The surface this binder covers on the F-ATPase delta subunit of Paragonimus runs from a set of strands and loops onto neighboring helices, mixing nonpolar patches with acidic side chains. The binder is a 63-residue, three-helix minibinder. All structures and binding outcomes here are computed, and none is measured.

Target sequence: MKLLNPRLLLNGSRSLKTSARFSADLTLTFASADQVFYNKKVVRQVDVPTLTGRFGVLAEHVPTIGCLAPGLVSVTENDGSSKSYFVSSGIVTVNADSSMQVLAQEAATLDQLDVHAIKEGLTRSQAELKAAQNEVAKVEAQIAIDAYEELAHATENRQ

Starting binder sequence: MRNYPPSEQTERLFEKILKFKAIVAEALTRSPVLRAAYARRLADLSPSEREVRDLVIREIGAR

At the outset, the binder's first helix makes most of the contacts. Its Leu13, Phe14, Ile17, Leu18 and Phe20 form a nonpolar face, while Arg12 and Lys21 pair with target carboxylates. Each mutant is built from, and compared with, the working design, meaning the best one so far.

Against the starting design, the Arg12Phe mutant loses on predicted affinity. Arg12 forms salt bridges with the target's Asp34 and Glu106, and with phenylalanine there, no reliable complex emerges. A neutral ring probably makes a poor partner for these carboxylates. Arg12 stays.

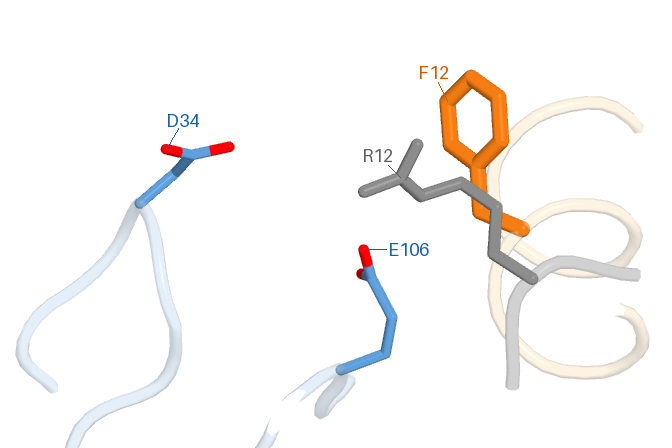
Arg12Phe beside target Asp34 and Glu106, with the old side chain gray, the new one orange and target residues blue. The close-ups each come from a single predicted structure, whose polar contacts are dashed; the text counts only contacts that most of the models share.

Phe14Tyr/Phe20Trp, placed in the working design, shifts predicted binding very favorably. Tyr14 keeps phenylalanine's contacts with target Ala144 and Tyr148, though not Ala147. Trp20 keeps target Cys67, Ala69, Pro70 and Ser89, though not Leu51. The binder's third helix also engages target Ile65, through packing by Asp54 and Ile57 and a hydrogen bond from Arg53 to its backbone. The larger aromatics may seat the binder better, but their contributions cannot be separated here. Both carry forward.

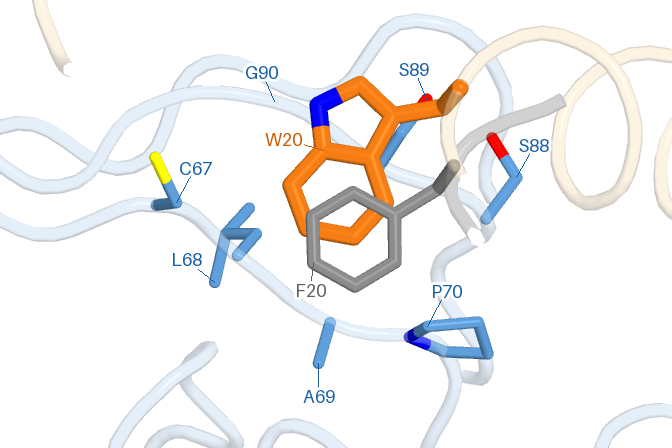
Phe20Trp among target residues including Cys67, Ala69, Pro70 and Ser89.

In modelled binding, the Tyr38Lys/Ile60Thr mutant falls far short of the working design. Tyr38, on the second helix, rests against target Leu51, while Ile60, on the third, only grazes target Cys67. The mutant cannot be placed with confidence, perhaps because more polar side chains suit this nonpolar patch poorly. Neither change is kept.

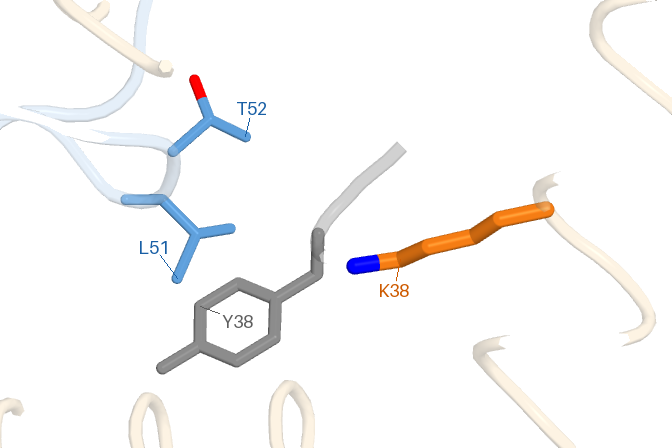
Tyr38Lys, laid onto the earlier design's pose, near target Leu51 and Thr52.

Ser7Arg/Asp54Val is predicted to reduce affinity sharply compared with the working design. Ser7, early in the first helix, lies against target Asp114, and Asp54 meets target Ile65. Arginine near an acid and valine near a nonpolar group both sound reasonable, yet the mutant finds no dependable position. The contacts do not explain why, and the pair is dropped.

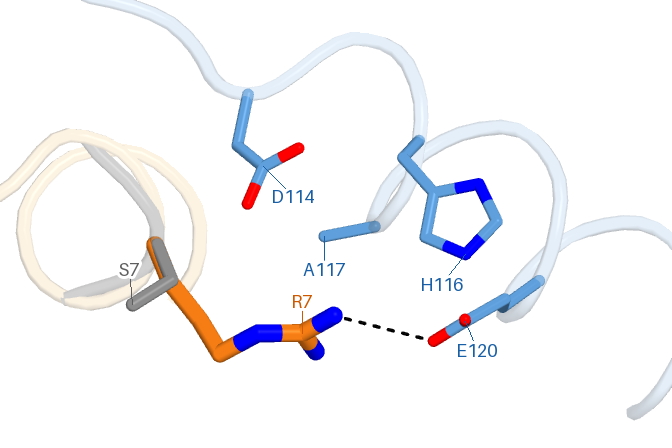
Ser7Arg with target Asp114, His116, Ala117 and Glu120.

Tyr4Gln/Leu13Ile leaves the binder's predicted hold on the target much looser. Tyr4, in the opening loop, only brushes target Asp34, whereas Leu13 nestles among target Phe86, Ser88, Glu106 and Leu113. The mutant's placement is uncertain. Isoleucine branches closer to the backbone than leucine and may fit this site badly, although the loop change could also contribute. Both are discarded.

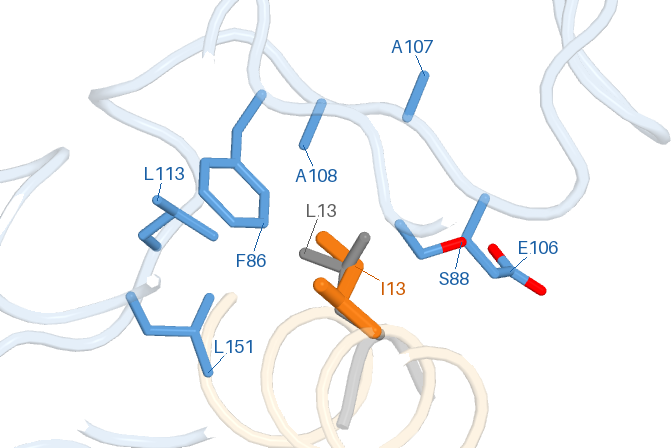
Leu13Ile among target residues including Phe86, Ser88, Glu106 and Leu113.

Following Ala37Ser, the binder is expected to bind more strongly. Ala37, on the second helix, scarcely reaches target Thr52; in a shifted pose, serine lies against target Val136. Binder Lys16 gains contact with target Ser88, and Leu18 with target Ile143 and Ala144, while Val24 and Tyr38 leave target Leu51 and Arg53 loses its hydrogen bond. The benefit may come from this overall reseating. Ser37 joins the working design.

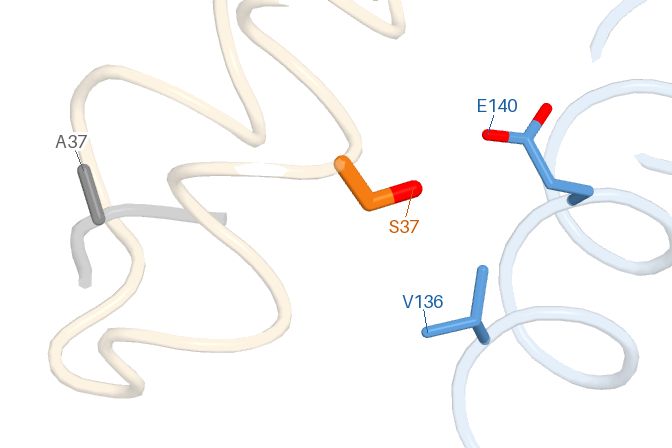
Ala37Ser near target Val136 and Glu140, with the old binder laid onto the new pose.

Against the working design, Lys21Pro/Leu34His loses heavily on computed affinity. Lys21 lies along target Ile143, Asp146 and Ala147 and forms a salt bridge with Glu150, while binder Leu34 covers target Glu135, Val136 and Val139. The mutant sits differently, with Pro21 at target Ser89 and Gln105, and His34 at target Gln112. Proline removes a charge and can distort a helix, and histidine is more polar than leucine, so either could be responsible. Neither is retained.

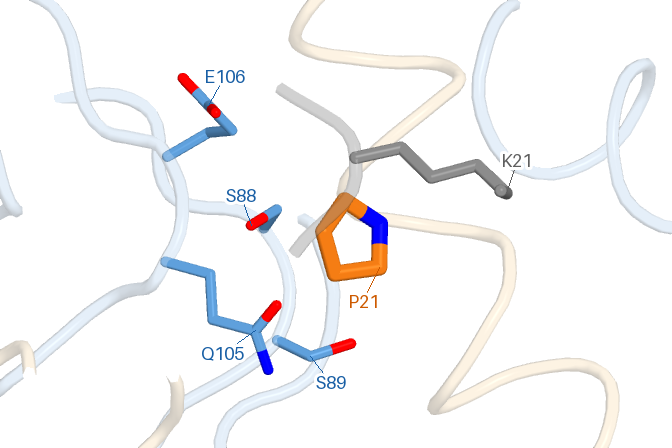
Lys21Pro near target Ser88, Ser89, Gln105 and Glu106, with the old binder laid onto the new pose.

Introducing Arg41His/Glu59Ala shifts predicted binding very unfavorably. Arg41, on the second helix, pairs with target Glu140, and Glu59, on the third, touches target Leu51. No convincing complex forms after the changes. Histidine, shorter and mostly neutral, probably cannot maintain the salt bridge, and alanine offers less packing surface. The working design stands.

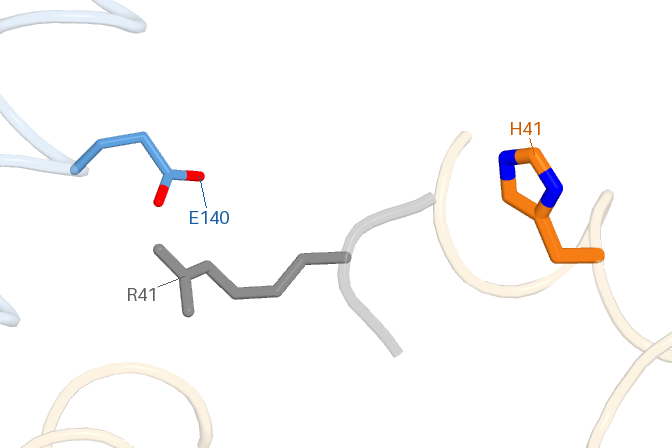
Arg41His, laid onto the earlier design's pose, beside target Glu140.

The Tyr14Asn/Val33Thr mutant greatly underperforms the working design in modelled binding. Tyr14 now spans target Ala144, Ala147 and Tyr148, while Val33, on the second helix, has only marginal contact with target Val136. The mutant has no trustworthy pose. Losing the aromatic ring is a plausible cause, though this pair does not isolate it. Both changes are set aside.

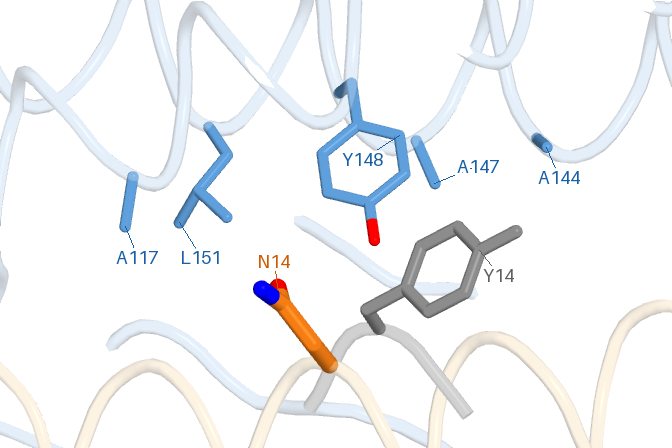
Tyr14Asn facing target residues including Ala144, Ala147 and Tyr148.

Tyr14Phe alone is predicted to reduce affinity severely. It removes only the hydroxyl from the ring lying on target Ala144, Ala147 and Tyr148, yet the binder no longer settles reliably. The contacts offer no explanation: Tyr14 shows no hydrogen bond to the target, and phenylalanine occupies this site in the starting design. The hydroxyl's value may depend on the changes adopted since. Tyr14 stays.

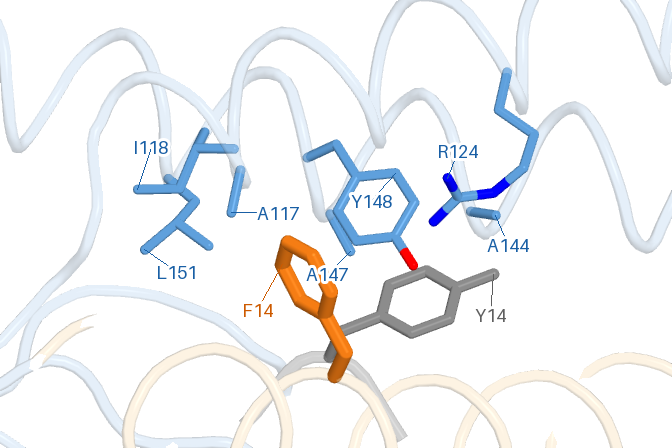
Tyr14Phe amid target residues including Ile118, Arg124, Ala144 and Tyr148.

Lys16Ser/Arg30Pro leaves the predicted hold tighter than the working design's. Lys16 rests against target Ser88, Gln105 and Glu106; serine keeps the Glu106 contact and hydrogen bonds to Ser88. Binder position 30 lies in a loop and has no consistent target contact with either residue. Trp20 gains a hydrogen bond to the backbone of target Leu68 and Glu59 reaches target Cys67, while Ser7 leaves target Asp114 and Leu13 leaves target Ser88. The new polar bonds, a stiffer loop, or both may help. Both changes carry forward.

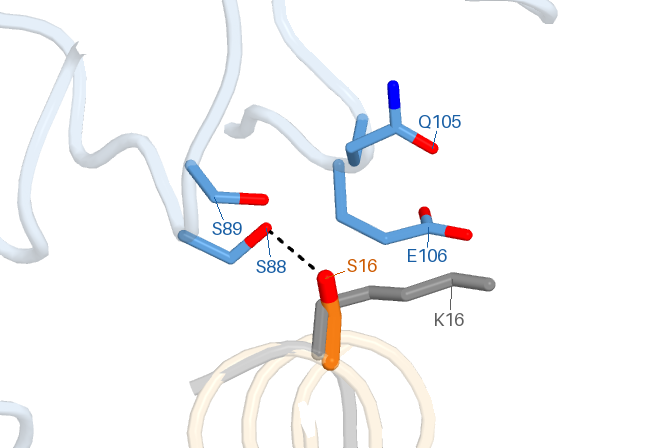
Lys16Ser with target Ser88, Ser89, Gln105 and Glu106.

Following Gln9Arg/Val52Ile, the binder is expected to bind about as strongly as before. Arg9, on the first helix, keeps glutamine's contact with target Ala108 and adds a salt bridge to target Asp34. On the third helix, Ile52 keeps target Gly90 but trades Gln105 for Ser89. An added salt bridge need not bring a net gain, perhaps because pairing charges means shedding water. The pair is not adopted.

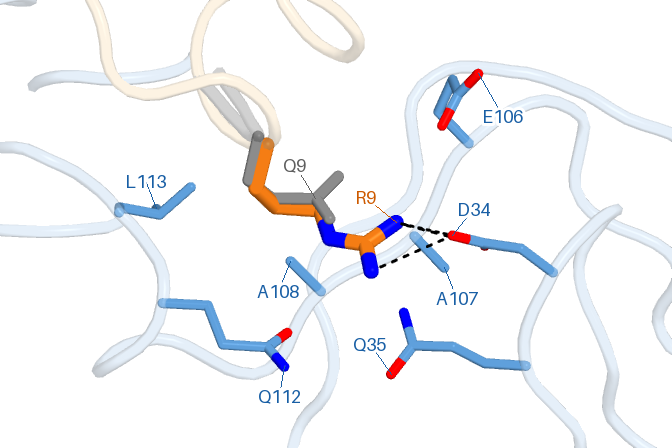
Gln9Arg near target residues including Asp34, Glu106 and Ala108.

Against the working design, Arg63Tyr loses on predicted affinity. The terminal arginine just skims target Thr52, and tyrosine finds no lasting partner. Elsewhere, binder Val24 and Ile60 gain target Leu51, but Leu18, Leu34 and Tyr38 lose target Ala144, Glu135 and Val139, respectively. The cost may therefore be indirect, through poorer packing on the target's helix. Arg63 remains.

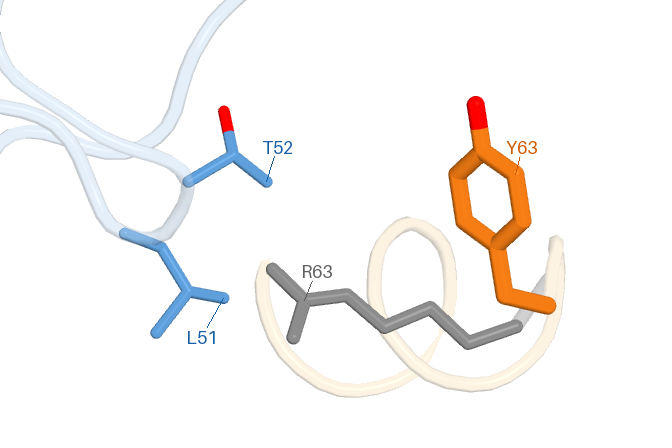
Arg63Tyr with target Leu51 and Thr52.

Gln9Thr/Leu13His, placed in the working design, shifts computed binding far for the worse. Gln9 touches target Ala108, and Leu13 sits among target Phe86, Glu106, Leu113 and Leu151. No credible arrangement emerges for the mutant. Polar histidine probably suits this largely nonpolar site poorly. Like isoleucine earlier, it also lacks leucine's shape, but neither is tested alone. Both changes are dropped.

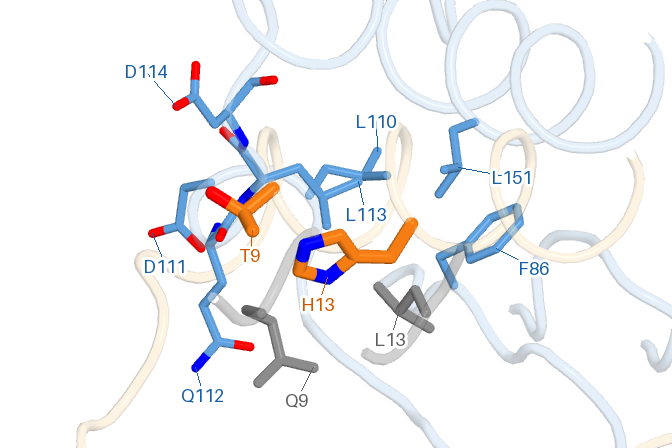
Leu13His and Gln9Thr, laid onto the earlier design's pose, near target residues including Phe86, Leu113 and Leu151.

The Gln9Arg/Ala22Tyr mutant outperforms the working design in predicted binding. Arg9 retains target Ala108 and now bridges to both Asp34 and Glu106, while binder Tyr4 and Arg12 give up Asp34. Further along the first helix, Ala22 has no regular partner, but tyrosine reaches target Glu140 and Ile143. The earlier tie involving Arg9 hints that this added packing matters, although Arg9's contacts differ here too and neither change is isolated. Both carry forward.

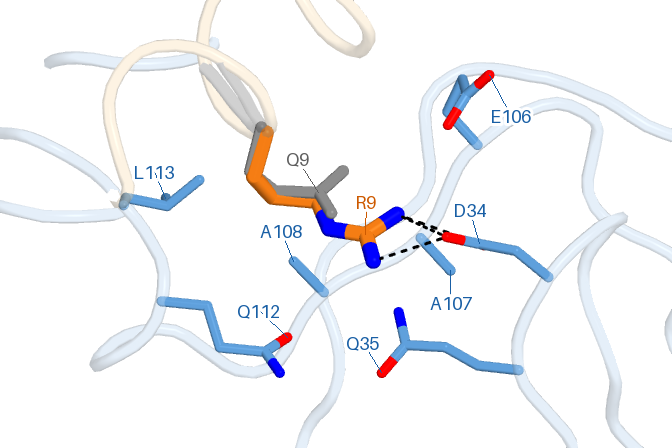
Gln9Arg among target residues including Asp34, Glu106, Ala107 and Ala108.

Glu11Ile/Leu18Lys is predicted to roughly preserve the working design's affinity. Glu11 hardly meets target Tyr148, and isoleucine makes no persistent contact. Lys18 lies on target Ile143 and Ala144 just as leucine does, so its hydrocarbon stem may supply similar packing. The working design is unchanged.

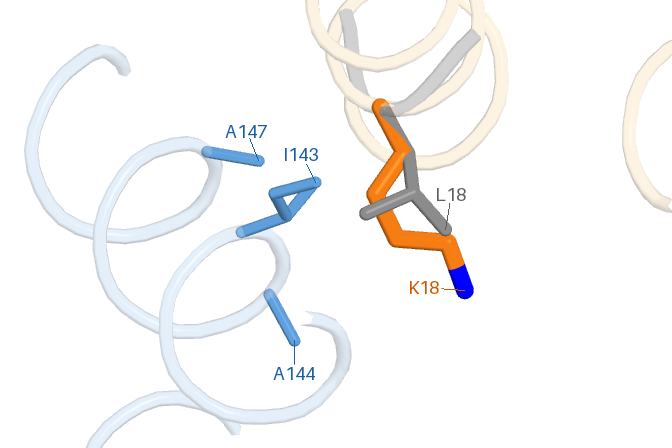
Leu18Lys against target Ile143, Ala144 and Ala147.

The best design overall carries Gln9Arg/Phe14Tyr/Lys16Ser/Phe20Trp/Ala22Tyr/Arg30Pro/Ala37Ser. It is predicted to bind far better than the start, with a confidently modelled interface.

Final binder sequence: MRNYPPSERTERLYESILKWKYIVAEALTPSPVLRASYARRLADLSPSEREVRDLVIREIGAR

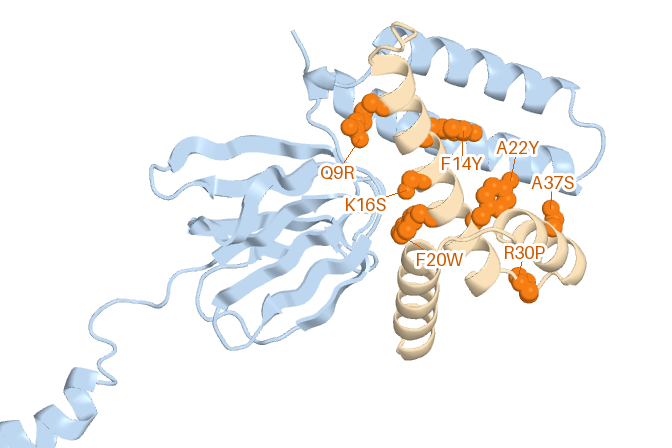
The whole final complex, with the target pale blue, the binder pale orange and side chains that differ from the start as orange spheres.

Against this target, the predictions favor a first helix with a closely fitted nonpolar face: Leu13 and Ile17 on target Phe86, Tyr14 on target Ala147 and Tyr148, and Trp20 over target Ala69 and Pro70. Tyr22 extends that face to target Ile143, while binder position 18 appears to tolerate leucine or lysine. Around this core, they favor positive side chains facing acids, with Arg9 and Arg12 at the target's Asp34 and Glu106 patch, Lys21 at target Glu150 and Arg41 at target Glu140. Small hydroxyl side chains suit binder positions 16 and 37, which end up hydrogen bonded to target Ser88 and Glu140. Binder Leu34 and Tyr38 add packing around target Val139, and the third helix covers target Ile65 and Cys67.

Single changes argue against phenylalanine at binder positions 12 and 14 and tyrosine at 63. With less certainty, since the evidence comes from pairs, the predictions also disfavor replacing Leu13, putting proline at 21, shortening Arg41, or making binder positions 34 and 38 more polar.